A phenylalanine near the C-terminus of the target, the RapGH repressor from Flavobacteriales (possibly just one domain of it), lay at the centre of this site. Nonpolar side chains surrounded it, and lysines and acidic residues lined the rim. The starting design was a 67-residue helical minibinder.

Target sequence: MTLTPEKIEFLKSFGKRIETLRNEKKLSLRQLSQNCDIDYSDISKIEKGLRNIQISTILELAKGLDIQPKQLFDFETDKS

Starting binder: MSEELIKFLKVIPSFSIRQAENAIRFFELVGSEPFYEEFGGDEEKAEEFRKLLLKKLKKRLKKLLNQ

In silico complex, binder last:
Amino acid sequence: MTLTPEKIEFLKSFGKRIETLRNEKKLSLRQLSQNCDIDYSDISKIEKGLRNIQISTILELAKGLDIQPKQLFDFETDKS
Amino acid sequence: MSEELIKFLKVIPSFSIRQAENAIRFFELVGSEPFYEEFGGDEEKAEEFRKLLLKKLKKRLKKLLNQ
Repeated sequence: MTLTPEKIEFLKSFGKRIETLRNEKKLSLRQLSQNCDIDYSDISKIEKGLRNIQISTILELAKGLDIQPKQLFDFETDKS
Repeated sequence: MSEELIKFLKVIPSFSIRQAENAIRFFELVGSEPFYEEFGGDEEKAEEFRKLLLKKLKKRLKKLLNQ
């Protein structure tokens, strides 16, 4: 199916949450990549909303950030 | 199904309103593709799992909104 503007903006919001959490933990992309089984370039693309994400990748990111996976979904959307 | 995914399902009853709403929206927007690798490329099983996940998330959200 064609990517909609809504999907693109939501994925950017999700990626921003990951970046925010990574920065709160004071981790570089390389340091986060060292904590999980994800290449740092893939993490960068995910934070920008540019990559489709497998559920295993979501769970690996949570492990690498040392958080519960539900925390990845704890963000404000642009449109309330 | 992996142990990590099973654990993820088991903690859905602890999601907040915002966590549940965003998770529902995420899996509604991205479809079943996030589950393809988990189920060896079986799109039908991936879609069945997506529906199960959404049902659990929506049940949690409904419980929170009824309090």

That residue, target Phe73, met Phe8 from the binder's first helix and Asn22, Ala23, Phe26 and Phe27 from its second. The third helix ran past target Asn52, Gln54 and Ile55. No experiment stands behind these structures or outcomes; all are predictions. Each mutant was made from the best binder so far, called the parent sequence, and compared with it.

## Mutant 1

Ala23Asp with Phe26Leu sharply lowered predicted affinity. Binder Phe26 had reached into a pocket formed by target Phe10, Leu11, Phe14, Ile58 and Phe73, whereas leucine touched only Phe10 and Phe73. The new Asp23 put a carboxylate against target Phe73. Burying that charge was probably costly, though its effect could not be separated from the loss of packing.

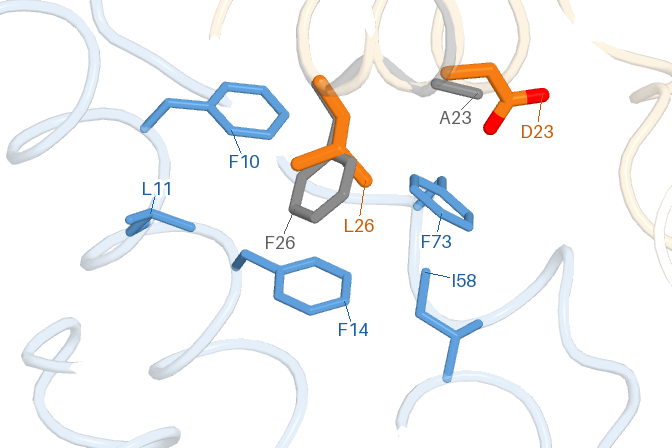
Phe26Leu and Ala23Asp, with old side chains gray, new ones orange, and target Phe10, Leu11, Phe14, Ile58 and Phe73 blue. Dashes in these pictures mark polar contacts in a single prediction; some don't hold up in repeat predictions, and the text doesn't count them.

## Mutant 2

Next to the parent sequence, the Leu5Gln, Phe26Asn mutant was predicted to bind worse. In the first helix, glutamine gave up leucine's contact with target Ile55. Binder Asn26 hydrogen-bonded to the backbone of target Ile53 but filled less of the pocket. Both mutations traded away nonpolar contact, and the new bond apparently did not compensate.

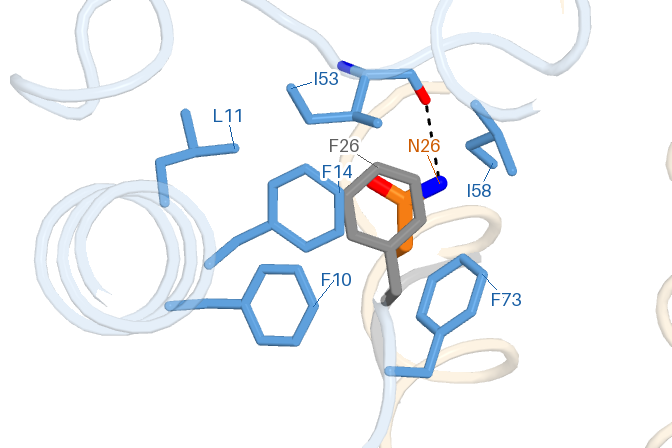
Phe26Asn among target Phe10, Phe14, Ile53, Ile58 and Phe73.

## Mutant 3

Introduced together, Arg25Phe and Pro34His impaired predicted binding. Binder Phe25 still lay against target Glu6 and Phe10, but could not replace arginine's salt bridge to Glu6, a plausible source of the loss. In the third helix, His34 exchanged contact with target Gln54 for Asn52 and bonded to the Ile53 backbone.

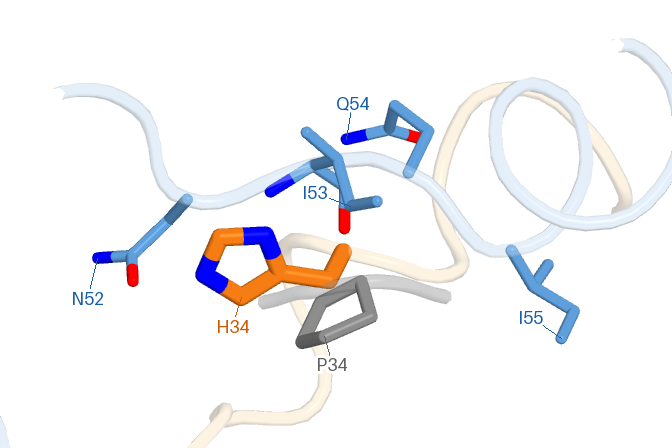
Pro34His beside target Asn52, Ile53, Gln54 and Ile55.

## Mutant 4

With Glu4Tyr and Phe8His, both in the first helix, computed affinity fell. Tyrosine settled against target Leu59, which glutamate had only grazed. Binder His8 kept target Leu59 and Pro69 but lost Phe73, suggesting that a smaller, more polar ring suited this greasy patch less well.

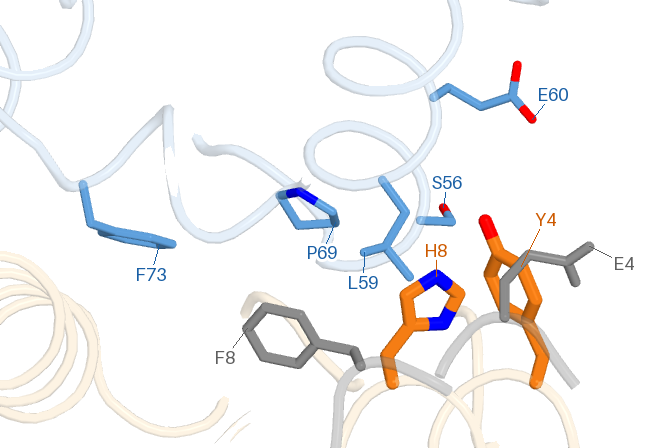
Phe8His and Glu4Tyr near target Leu59, Glu60, Pro69 and Phe73.

## Mutant 5

The modelled interaction lost strength with Leu29Phe and Pro34Lys. In the second helix, Phe29 gained a backbone hydrogen bond to target Lys7 but, despite its size, lost leucine's contact with target Phe10. Binder Lys34 lacked the main-chain bond that proline had made to target Ile55. Either loss could have mattered.

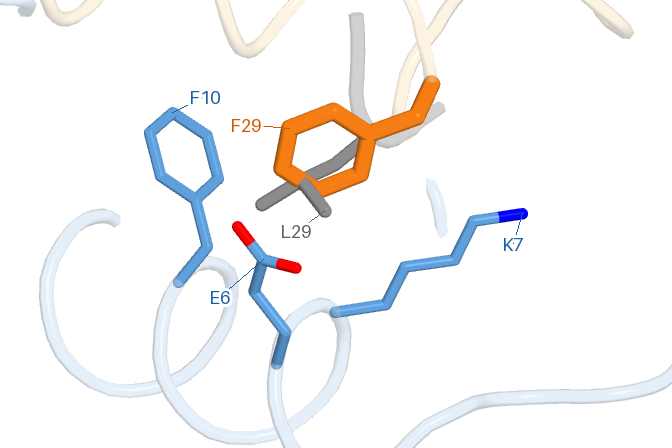
Leu29Phe beside target Glu6, Lys7 and Phe10.

## Mutant 6

The Leu5Ile, Asn22Asp, Phe26Tyr mutant looked like a worse binder in the prediction. Binder Asn22 had hydrogen-bonded to the backbones of target Phe73 and Phe75. Aspartate, lacking the amide donor, kept only the Phe75 bond and brought negative charge near target Asp74. Binder Tyr26 lost target Phe10 and Leu11, while Ile5 preserved the contact with target Ile55.

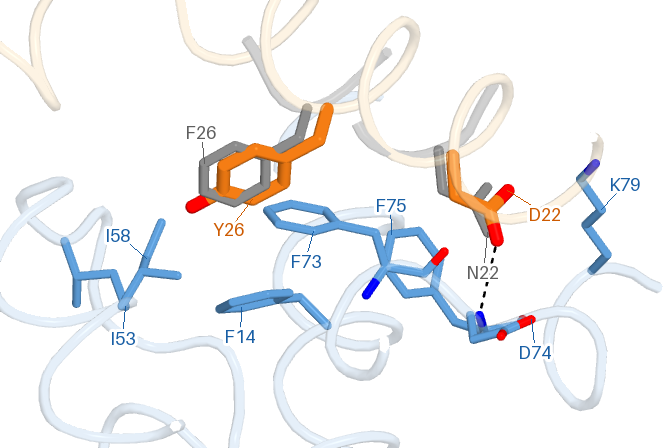
Phe26Tyr and Asn22Asp with target Phe14, Ile58, Phe73, Asp74 and Phe75.

## Mutant 7

Val30Glu with Pro34Ala raised predicted affinity. Valine, on the second helix, had scarcely reached the target. Glutamate formed a salt bridge with target Lys7, rested on Asn52 and hydrogen-bonded to the Ile53 backbone. Binder Ala34 lost contact with target Gln54 but kept the main-chain bond to Ile55. The glutamate's polar contacts seemed the likelier source of the gain, and both mutations were carried forward.

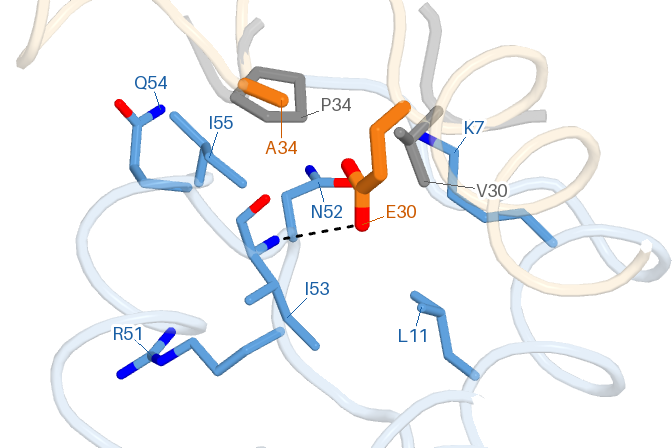
Val30Glu and Pro34Ala with target Lys7, Asn52, Ile53, Gln54 and Ile55.

## Mutant 8

Against the new parent sequence, the Arg18Lys, Leu29Gly, Ala34Ser mutant was predicted to bind far worse. Binder Arg18, on the second helix, had paired with target Asp74 and Glu76; lysine bridged only to Glu76. Glycine removed the side chain covering target Glu6, Lys7 and Phe10, and may also have loosened the helix. Serine retained the main-chain bond to target Ile55.

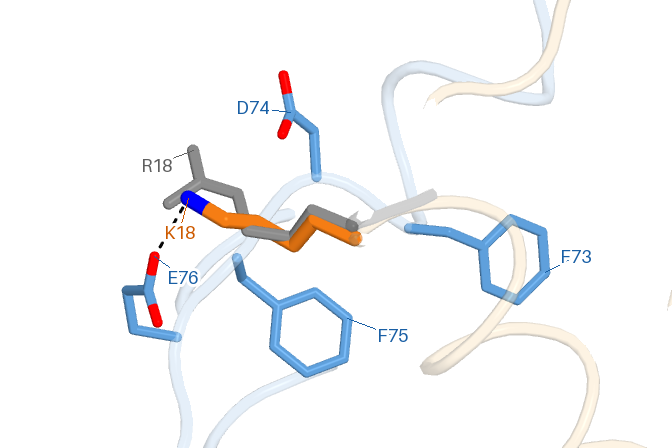
Arg18Lys near target Phe73, Asp74, Phe75 and Glu76.

## Mutant 9

Introducing Phe15Lys, Arg25Tyr and Phe35Tyr severely impaired predicted binding. In the parent sequence, loop residue Phe15 leaned on target Lys70, Arg25 paired with target Glu6, and third-helix Phe35 covered target Ile55. The mutant could not be placed reliably on the target, so there were no new contacts to explain the drop.

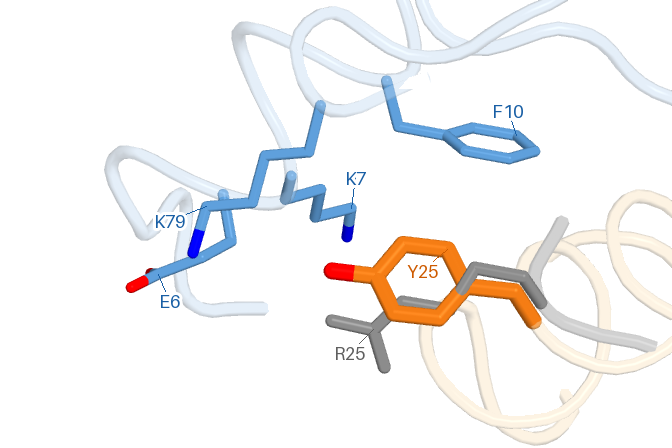
Arg25Tyr with target Glu6, Lys7, Phe10 and Lys79.

## Mutant 10

With Arg18Phe and Gln19Trp, expected affinity fell steeply. Binder Phe18 touched target Glu76 but had no charge to pair with it or with Asp74. Next door, Trp19 hydrogen-bonded to target Asp74 while losing glutamine's contact with Phe73. An aromatic ring was probably a poor substitute for arginine along this acidic loop.

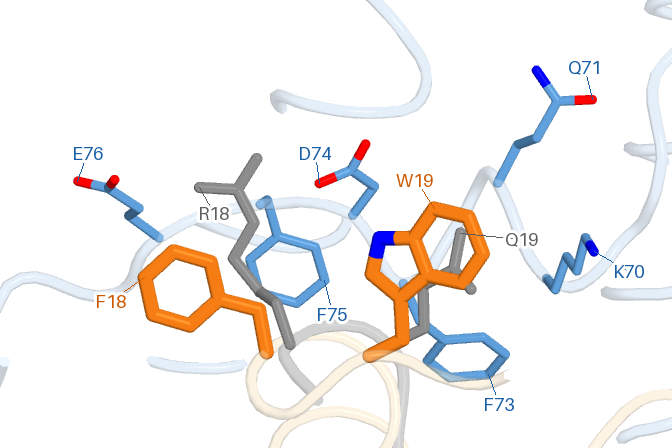
Gln19Trp and Arg18Phe with target Lys70, Phe73, Asp74 and Glu76.

## Mutant 11

The modelled interaction gained strength with Gln19Glu, Phe26Leu and Glu38Ser. Binder Glu19 made a salt bridge to target Lys70, which may have outweighed its closeness to target Asp74. Binder Leu26 held target Phe10, Ile53 and Phe73 but let go of Leu11, Phe14 and Ile58, while the third helix's Ser38 stayed at the fringe.

All three mutations entered the parent sequence. Since leucine was tolerated here, Ala23Asp became the likelier culprit in the first mutant, although the backgrounds differed.

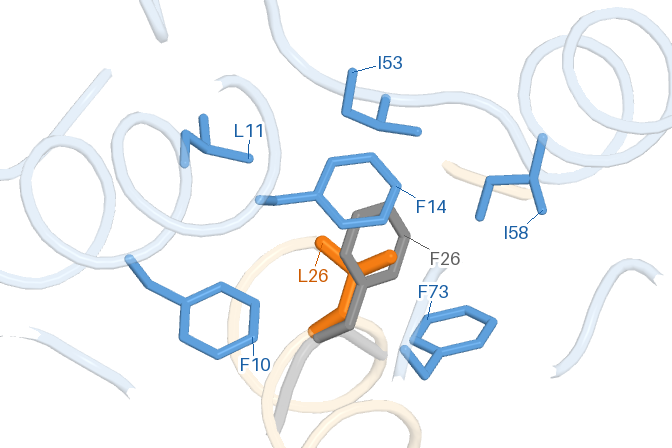
Phe26Leu among target Phe10, Leu11, Phe14, Ile53, Ile58 and Phe73.

## Mutant 12

The Glu30Gln, Phe35Tyr, Tyr36Leu mutant looked like a much weaker binder in the prediction. Glutamine kept the bond to the target Ile53 backbone but lost the salt bridge to Lys7. Binder Tyr35 still covered target Ile55, and position 36 remained peripheral. The missing charge was the clearest suspect, though a cost from the added tyrosine hydroxyl could not be excluded.

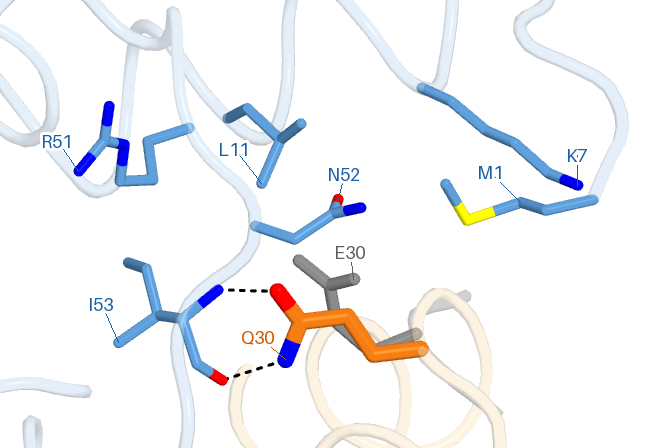
Glu30Gln near target Lys7, Asn52 and Ile53.

## Mutant 13

Glu19Arg with Leu26Tyr greatly lowered computed affinity. Arginine paired with target Asp74 but set a positive charge beside Lys70, glutamate's former partner. Tyrosine reached target Ile58 and bonded to the backbones of Ile53 and Ile55, while binder Phe27 lost its hold on target Ile58. Repulsion at the rim and crowding in the pocket may both have contributed.

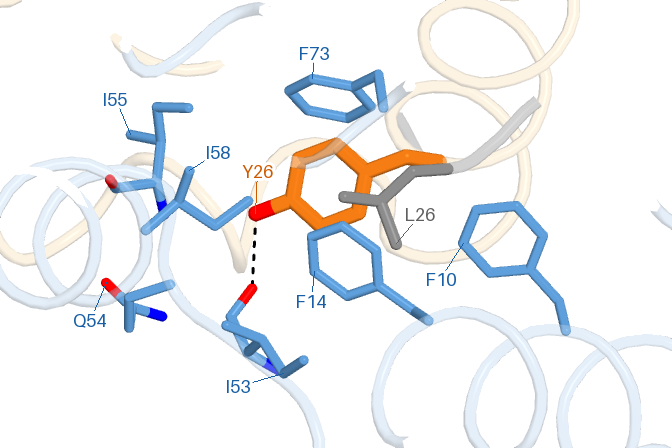
Leu26Tyr among target Phe10, Ile53, Ile55, Ile58 and Phe73.

## Mutant 14

Compared with the parent sequence, the Phe15Gly, Arg25Trp, Glu30Asp mutant was predicted to bind far worse. Glycine all but abandoned target Lys70, and tryptophan forfeited the salt bridge to target Glu6. Aspartate still paired with target Lys7 but seemed too short to reach Asn52 and the Ile53 backbone. Binder Leu5 and Phe8 also lost contacts, so the disturbance was widespread.

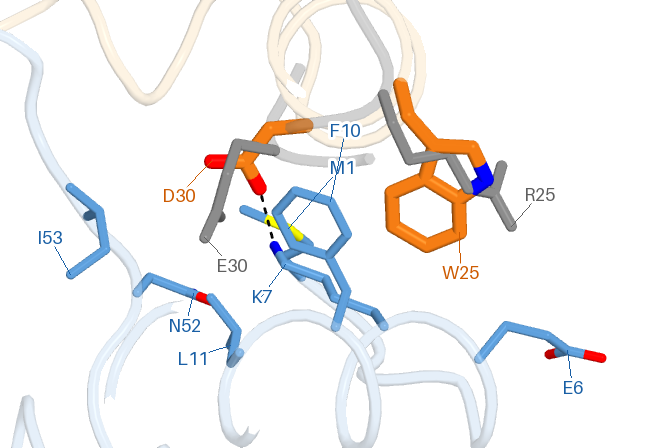
Glu30Asp and Arg25Trp with target Glu6, Lys7, Phe10, Asn52 and Ile53.

## Mutant 15

Introduced together, Glu21Lys, Tyr36Met and Glu44Lys had essentially no effect on predicted binding. Binder positions 21 and 44, in the second and fourth helices, made no lasting target contact with either charge. Methionine, like tyrosine, only brushed target Gln54. The parent sequence was kept.

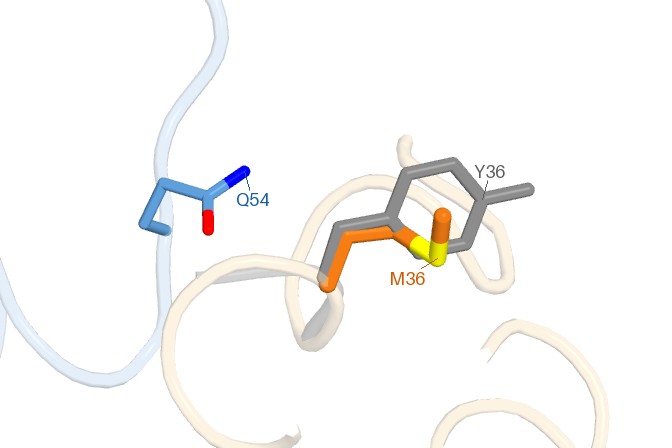
Tyr36Met beside target Gln54.

## Mutant 16

With Glu4Ile, Ala23Trp and Ala34Leu, predicted affinity fell a long way. Each new side chain gained contacts, with tryptophan spreading from target Phe73 onto Ile55, Ile58, Pro69 and Lys70. However, binder Phe8 lost target Ile55 and Phe73, and binder Glu19 also came off Phe73. The bulky indole probably displaced neighbours that had fitted well around alanine.

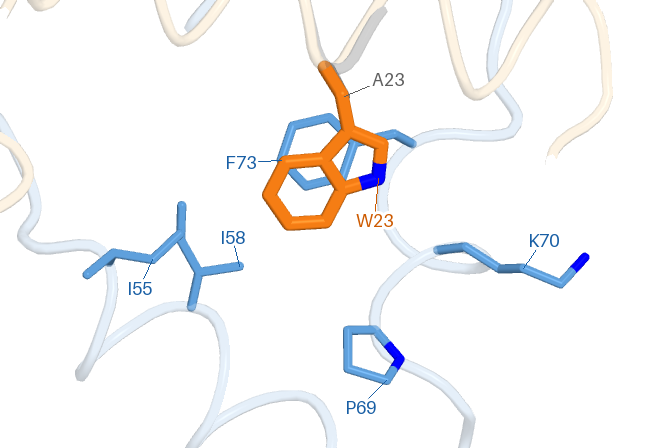
Ala23Trp among target Ile55, Ile58, Pro69, Lys70 and Phe73.

## Mutant 17

The computed interaction weakened with Ser14Asn and Leu29Thr. Position 14, at the end of the binder's first helix, only skimmed target Lys70 in either form. Threonine kept target Lys7 but lost Glu6 and Phe10, so its shorter reach, and perhaps its poorer fit in a helix, offered the readier explanation.

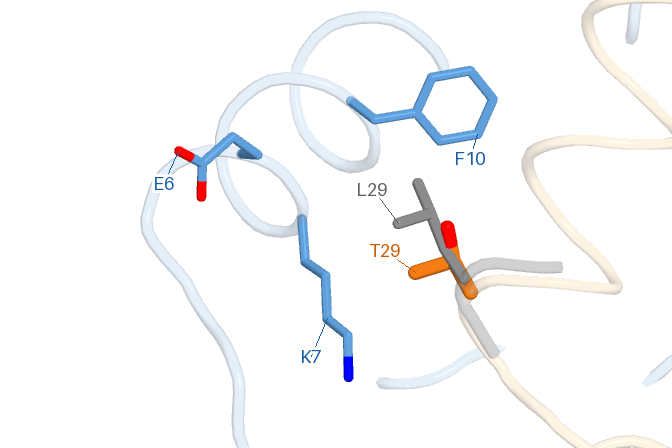
Leu29Thr beside target Glu6, Lys7 and Phe10.

## Mutant 18

The Leu26Phe, Glu30Met mutant looked like a poorer binder than the parent sequence in the model. Restoring phenylalanine recovered target Phe14 and Ile58. Methionine lay against target Lys7 and Leu11, but made neither glutamate's salt bridge nor its bond to the target backbone. Fuller packing apparently could not replace those polar interactions.

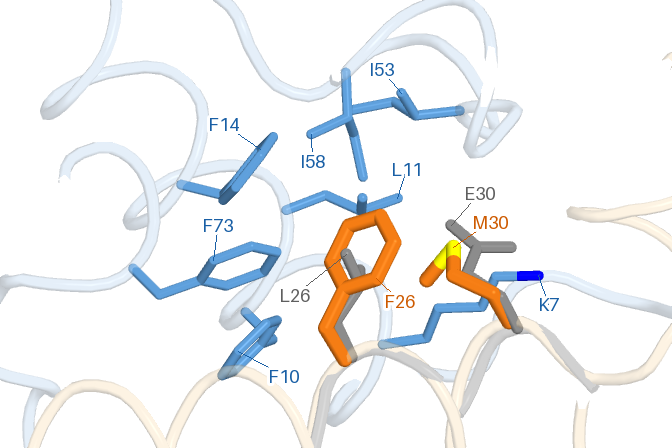
Leu26Phe and Glu30Met with target Lys7, Leu11, Phe14, Ile53 and Ile58.

## Mutant 19

Glu33Gly with Tyr36Met left predicted affinity about unchanged. In the third helix, glycine lost contact with target Met1 but kept the hydrogen bond to target Gln54, which came from the binder's backbone and needed no side chain. Binder Met36 made no persistent contact. Neither mutation was retained.

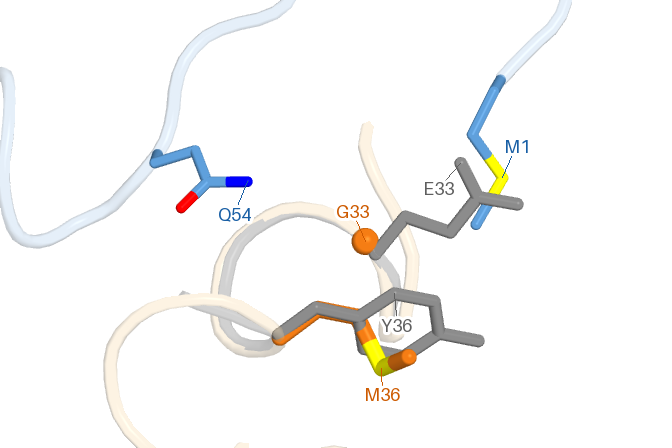
Glu33Gly and Tyr36Met near target Met1 and Gln54.

## What the predictions favored

The best design overall was mutant 11, predicted to bind better than the start and modelled with a confident interface. It carried Gln19Glu, Phe26Leu, Val30Glu, Pro34Ala and Glu38Ser.

Final binder: MSEELIKFLKVIPSFSIREAENAIRLFELEGSEAFYESFGGDEEKAEEFRKLLLKKLKKRLKKLLNQ

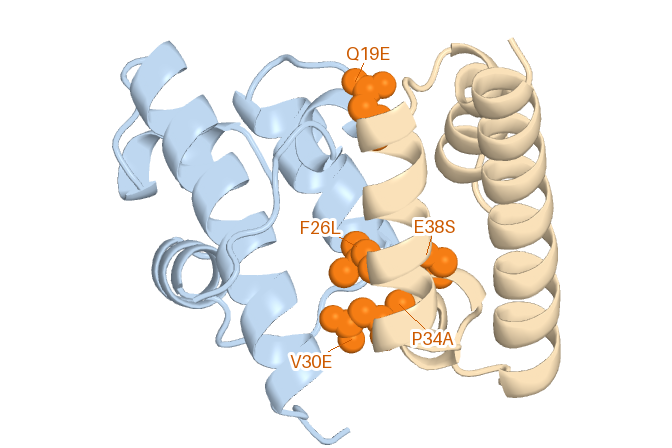
The final complex, with the target pale blue, the binder pale orange and side chains that differ from the start as orange spheres.

Because mutations always came in groups, preferences at single positions remained inferences. The predictions favored a nonpolar core over target Phe10, Ile55 and Phe73, built from binder Leu5, Phe8, Phe27, Leu29 and Phe35, with a small alanine at 23 and leucine or phenylalanine at 26. Binder Asn22 supplied an amide for the target backbone, while positions 33 and 34 bonded through their own main chain.

Around that core, they favored complementary charges on the binder's second helix: Arg18 for target Asp74 and Glu76, Glu19 for target Lys70, Arg25 for target Glu6, and Glu30 for target Lys7, with the length to reach the target Ile53 backbone too. The changes to avoid were charge or bulk at 23, polar side chains at 8 or 26, shorter or aromatic replacements for Leu29, and anything that removed or reversed those rim charges.